Substitutions in a nanobody against a Bacteroidota DUF5655 domain-containing protein

Target sequence: MWTCPSCNRTFRNTNQMHTCKKVDMESFFLRRPPHFRGLYELIKKKTEMFGDFREEAVPPDVVFFKTKSTFLAVKIKKKWIDIQFFLDHLEDVPPVKKHLQTSKRRIAHLVSVDCEEDIDRQLMDWIKASYELISGA

Starting nanobody: QVQLVESGGGLVQAGDSLRLSCAASGRTSSIYWMGWFRQAPGKERERVASIILEDGSTDYADSVKGRFTISRDNAKRTLYLQMNTLKPEDTAVYYCAAFDWNFNFYWGQGTQVTVSS

Co-folded model of the target and the binder:
Amino acid sequence: MWTCPSCNRTFRNTNQMHTCKKVDMESFFLRRPPHFRGLYELIKKKTEMFGDFREEAVPPDVVFFKTKSTFLAVKIKKKWIDIQFFLDHLEDVPPVKKHLQTSKRRIAHLVSVDCEEDIDRQLMDWIKASYELISGA
Amino acid sequence: QVQLVESGGGLVQAGDSLRLSCAASGRTSSIYWMGWFRQAPGKERERVASIILEDGSTDYADSVKGRFTISRDNAKRTLYLQMNTLKPEDTAVYYCAAFDWNFNFYWGQGTQVTVSS
């Protein structure tokens, strides 16, 4: 495995030919409510308190937070931001909108946020649990 | 916008092996999870095996652990289920499934597996 030093993307072969372009996240927030950037930055800042992770932006609108693999997916939509995380148990309570068991010990959960109040202790506890689950696997 | 097509089912004897295939086509780049489910007559559909595409981690139902192996061929966009030491209890319609980062879930049409005593 080789990580391009310019764009930080990972490929099978050293110096593998690719379109080497840093992703400009500014475009993810175009035609979105102005406060969405603040919401994203708040989620990121709080998540950094849990430990190291890698941020991988994928056009047009998704950012993955990764350790060994993705523990948080953040999708910047028109009316809200979707946040997908993994738990080893089901949390079928508001604000969880959807869930899917992807393995015996991994359940995907979806929460949508559109204001700072939605980024509360409960959500951050779930994101922390996802970080620990994926980092320990 | 994602299509899944299963193949490889059939009638076999107890103790035999079968290999199921699932070809994925369409907008497959956002798929991060794939799996096999099965549904026996009069029973609910149950998960048999799954794989997380990003890290290759697999999971199996207890009833098939040690006998079934899930795998994939990224070049051919194909998911496999190797079923060894088949039992009459494994008789079911087997479905391929996929899940993407947009919370869309996709199903194949199913392929029948029948295991006689």

The site lies mostly on the target's strands, where hydrophobic F64, A73, F86, L100, A108 and L110 mix with polar Q84 and T102 and basic K66, K75 and R106. Target loops add residues such as S69, T70 and K104. The nanobody meets this surface with all three CDRs and some framework. Numbering is sequential along each chain, with no antibody scheme applied.

Every structure and outcome here is a prediction model's reading of the interface, not a laboratory measurement. Each design is built from and compared with the best so far, called the reference.

1. For the F99L variant, predicted affinity falls relative to the starting nanobody. This CDR3 position rests against target L100 with either side chain, so the contacts alone do not explain the drop. The smaller leucine may simply cover that hydrophobic surface less well than a ring.

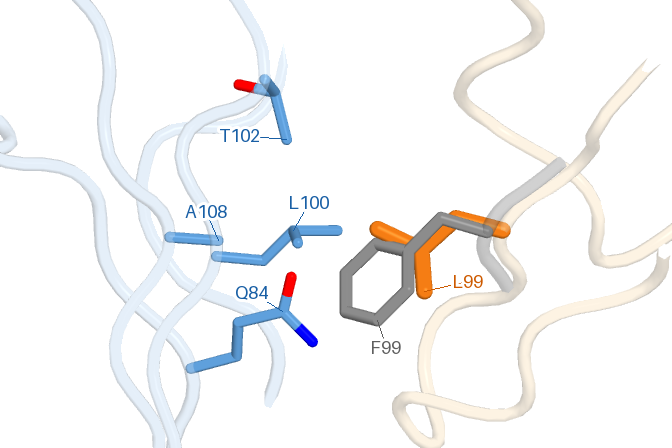
F99L near target Q84, L100, T102 and A108, with the old side chain in gray, the new one in orange and target residues in blue. Throughout, dashed lines are the polar contacts of just the one model drawn; only those that persist from model to model count as bonds in the text.

2. The computed binding call for D55E is essentially no change. In CDR2, D55 only grazes target S69 and R106, whereas the longer glutamate lies against S69, hydrogen-bonds to it and forms a salt bridge with R106. The cost of ordering and desolvating a flexible, charged side chain may cancel what those bonds offer. The reference keeps D55.

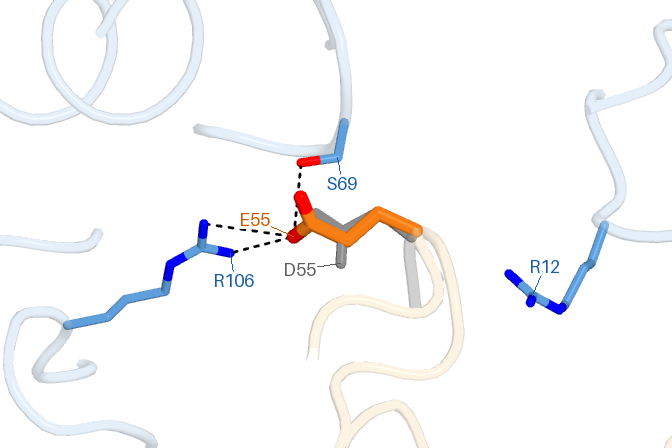
D55E with target R12, S69 and R106.

3. The F103L variant is predicted to bind worse than the reference. F103 in CDR3 nestles among target Q84, K98, H99, A108, H109 and L110. With leucine, the model cannot place the nanobody reliably, so there are no new contacts to interpret. The broad ring probably fills this part of the site in a way leucine cannot.

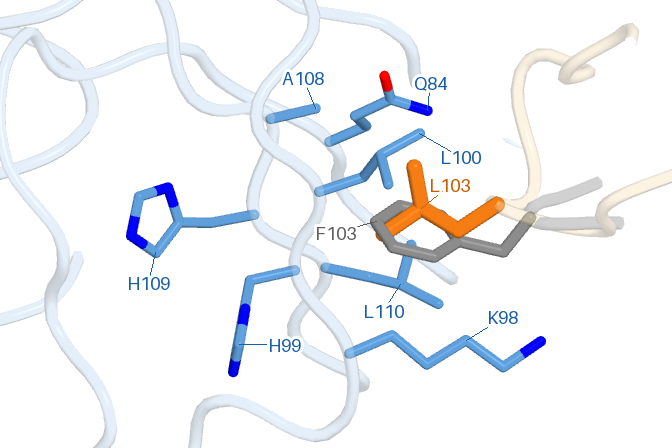
F103L among target Q84, K98, H99, L100, A108, H109 and L110.

4. With F105L, predicted affinity rises. Both side chains at this CDR3 position lean on target L100, leaving no clear explanation in the contacts, though leucine may fit the space more comfortably. The same exchange was unfavorable at binder position 99, so sharing a target partner does not mean sharing a preference. L105 is carried forward in the new reference.

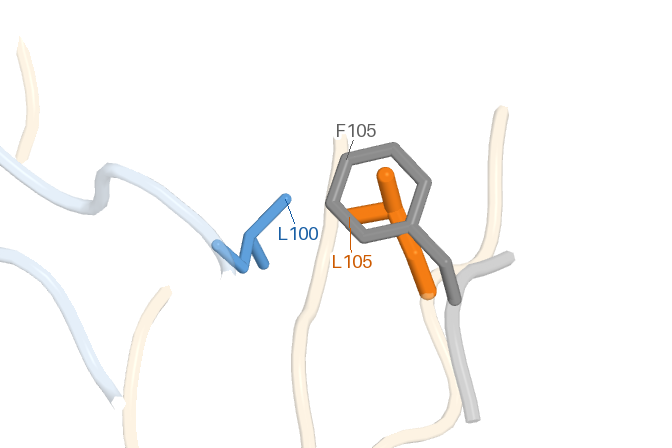
F105L beside target L100.

5. The computed call for L53W is a large loss of binding. L53 in CDR2 only brushes target R12, and tryptophan finds no lasting partner on the target. So small a change in contacts hardly accounts for the result. The bulky indole may disturb the CDR2 loop, where the neighboring residues do engage the target.

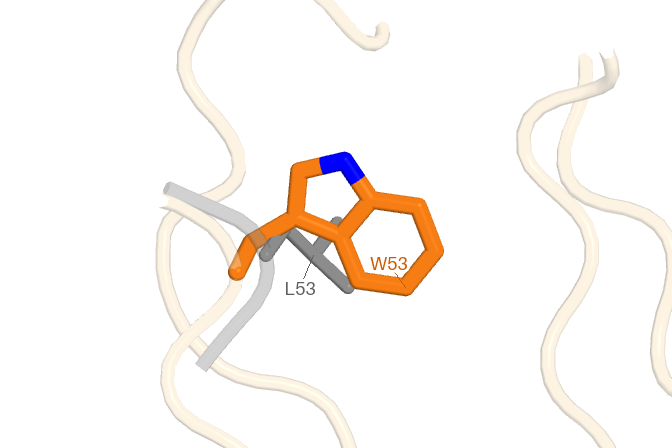
L53W, with no target residue near enough to be drawn.

6. Set against the reference, I52F is predicted to bind far better. Isoleucine at this CDR2 position touches only target R106, while phenylalanine also reaches F86 and T102. Nearby, binder D55 gains a salt bridge and binder S57 a hydrogen bond, both with target R106. The ring plausibly fills spare room over the strands and steadies the arginine for those partners. The reference now carries F52 and L105.

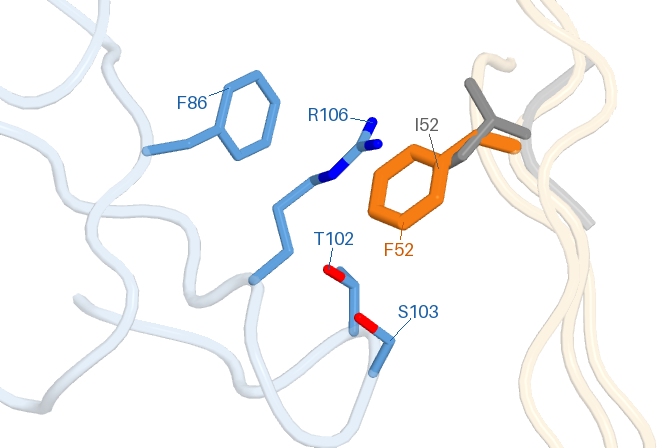
I52F with target F86, T102, S103 and R106.

7. For F52M, modelled affinity falls. Methionine keeps the contact with target R106 but gives up F86 and T102, and the bonds from binder D55 and S57 to that arginine disappear. This resembles the isoleucine arrangement, suggesting that the position benefits from a flat, rigid ring beyond hydrophobicity alone. F52 stays.

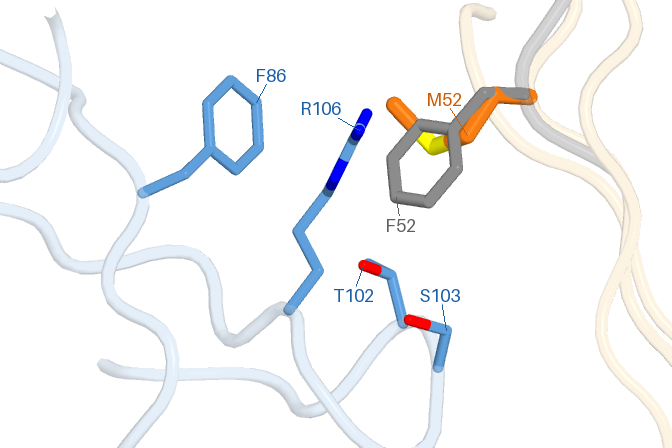
F52M with target F86, T102, S103 and R106.

8. Y32W comes out as a large loss in predicted binding. In CDR1, Y32 lies against target Q84 and F86 and hydrogen-bonds to Q84. Tryptophan contacts target F86, T102 and A108 but lacks that bond. Although binder N102 now presses against target K75, the W101 backbone loses its own bond to target Q84, and binder D55 and S57 release target R106. The larger ring seems to unsettle polar contacts well beyond its own loop.

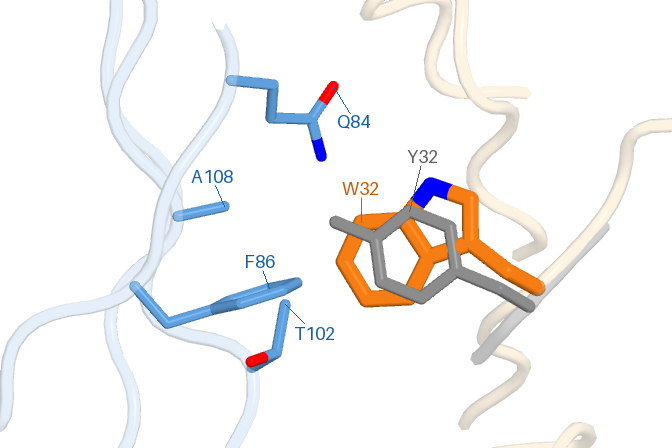
Y32W near target Q84, F86, T102 and A108.

9. The model judges S29F a worse binder than the reference. Neither serine nor phenylalanine at this CDR1 position makes a persistent contact with the target, so the interface offers no direct explanation. A large hydrophobic group in place of a small polar one might alter the loop's preferred shape.

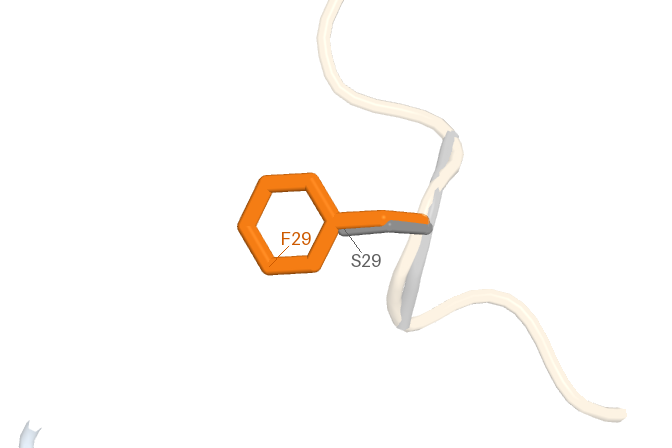
S29F, with no target residue close enough to appear.

10. For W33Q, expected affinity drops. W33 in CDR1 covers target T102 and hydrogen-bonds to its backbone. Glutamine does both and also bonds to the threonine side chain. Elsewhere, the binder's W101 backbone gains a bond to target K75, and binder F103 reaches target L100. However, binder Y32 loses its bond to target Q84, while target T102 loses its backbone bond with binder S50 and its contact with binder F52. The indole may therefore help hold its neighbors in position.

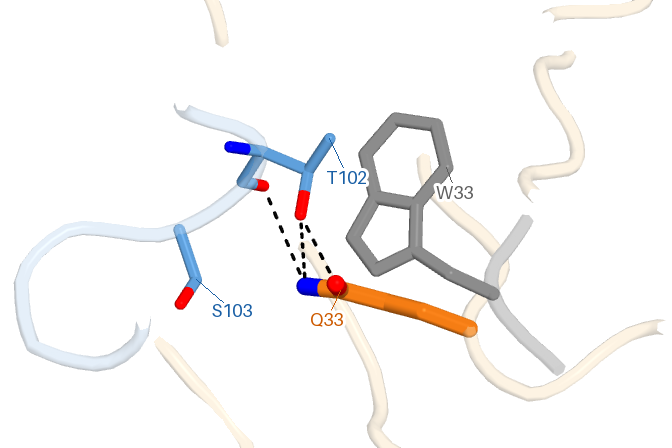
W33Q beside target T102 and S103.

11. The predicted binding call for F103Y is a loss. The CDR3 ring still sits against target Q84, K98, H99 and L110, and tyrosine adds hydrogen bonds to the target backbone at K98, H99, L100 and A108. Its close packing with target A108 and H109 is gone, though. Burying a hydroxyl may cost more than these bonds repay, or may shift the ring. Together with the leucine result, this points to a pocket suited to phenylalanine.

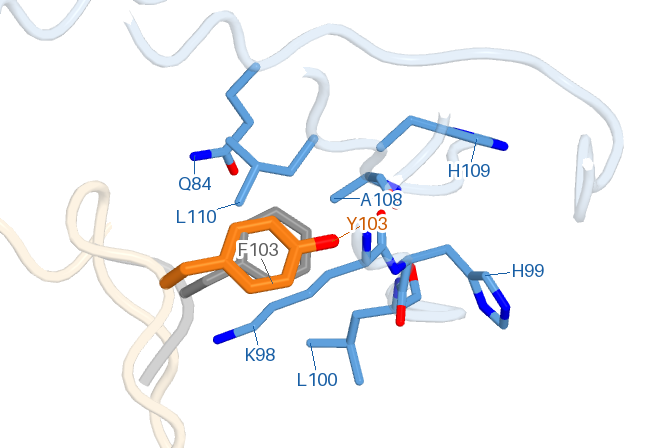
F103Y among target Q84, K98, H99, L100, A108, H109 and L110.

12. Compared with the reference, E54D is predicted to bind far worse. E54 in CDR2 forms a salt bridge with target K66, hydrogen-bonds to the backbone and side chain of T70, and lies along M1, S69 and T70. Aspartate merely skims target S69 and T70. Since the charge is unchanged, the likely problem is reach: one methylene less leaves the carboxylate short of its partners.

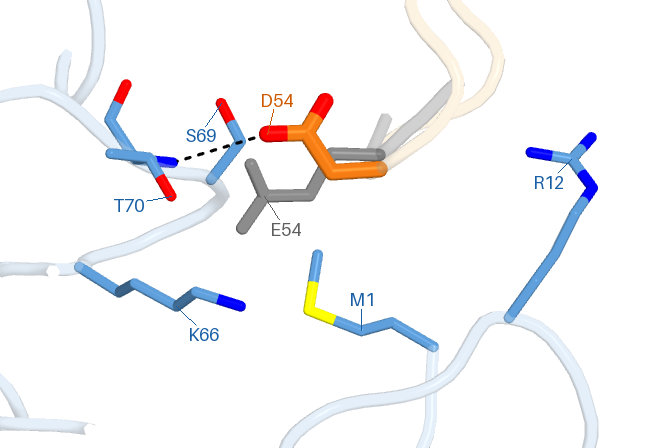
E54D with target M1, R12, K66, S69 and T70.

13. With W101Y, computed affinity falls steeply. W101 in CDR3 spans target F64, T70, A73, Q84 and F86, and its backbone hydrogen-bonds to Q84. Tyrosine keeps target F64, T70 and A73 and bonds to T70, but loses Q84 and F86. Binder N102 gains packing against target K75, while binder S57 loses its bond to target R106. A single ring appears too small to bridge the whole patch.

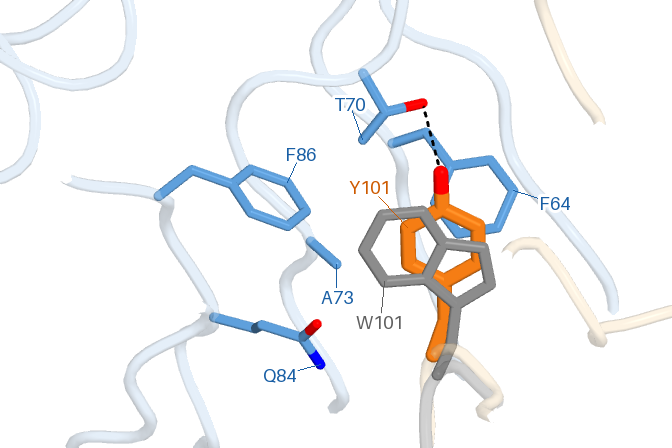
W101Y near target F64, T70, A73, Q84 and F86.

14. The call for W101F is a large predicted loss. Phenylalanine retains the backbone bond to target Q84 and the contacts with F64, T70 and A73. Like tyrosine, it no longer packs against target Q84 and F86, and binder S57 again lets go of target R106. Because both smaller rings fare poorly, the missing indole surface is a likelier cause than tyrosine's hydroxyl or the backbone bond. W101 stays.

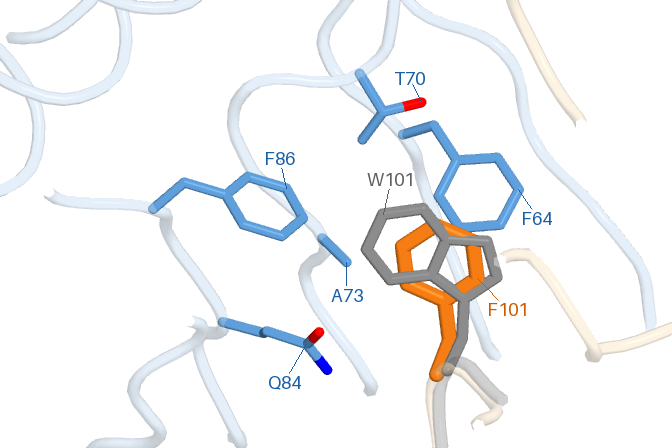
W101F near target F64, T70, A73, Q84 and F86.

15. The G56T variant is judged about equivalent to the reference in modelled binding. G56 in CDR2 has only a glancing contact with target R12, and threonine makes no consistent contact. The loop apparently tolerates a branched side chain here without profiting from it, and the reference keeps glycine.

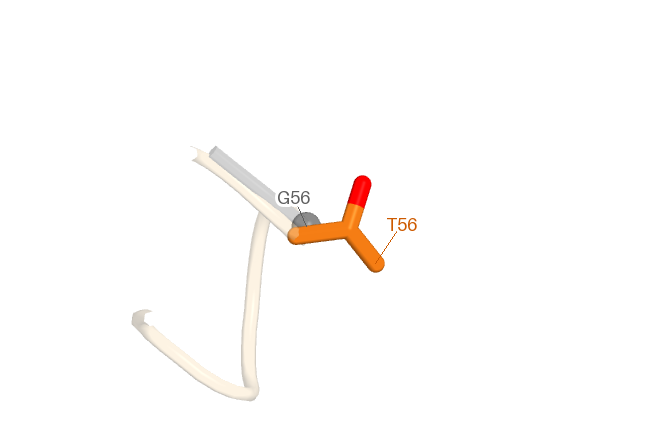
G56T, with no target residue near enough to be shown.

The best design overall combines I52F and F105L. It is predicted to bind far better than the starting nanobody, and its interface is modelled with confidence.

Final nanobody: QVQLVESGGGLVQAGDSLRLSCAASGRTSSIYWMGWFRQAPGKERERVASIFLEDGSTDYADSVKGRFTISRDNAKRTLYLQMNTLKPEDTAVYYCAAFDWNFNLYWGQGTQVTVSS

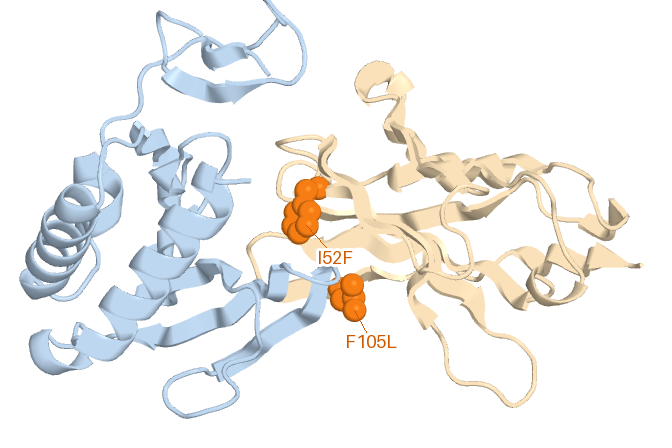
The whole final complex, with the target in pale blue, the nanobody in pale orange and the substituted side chains F52 and L105 as orange spheres.

Against this target, the predictions favor aromatic side chains closely matched to their places on the strands. These are tryptophan at binder position 101 to span target F64 and F86, phenylalanine at 103 beside target A108 and L110, and phenylalanine at 52 between target F86, T102 and R106. In CDR1, they favor Y32 for its bond to target Q84 and W33 over target T102. Around target L100, they prefer phenylalanine at binder position 99 but leucine at 105. Binder position 54 does better with glutamate, long enough to reach target K66 and T70.

The predictions argue against shrinking the rings at binder positions 99, 101 and 103, shortening E54, enlarging Y32, or placing bulky aromatics at peripheral positions 29 and 53. Added hydrogen bonds bring no predicted gain in D55E, W33Q, F103Y or W101Y, so the favored course is to extend well-fitted packing while preserving the polar contacts already in place.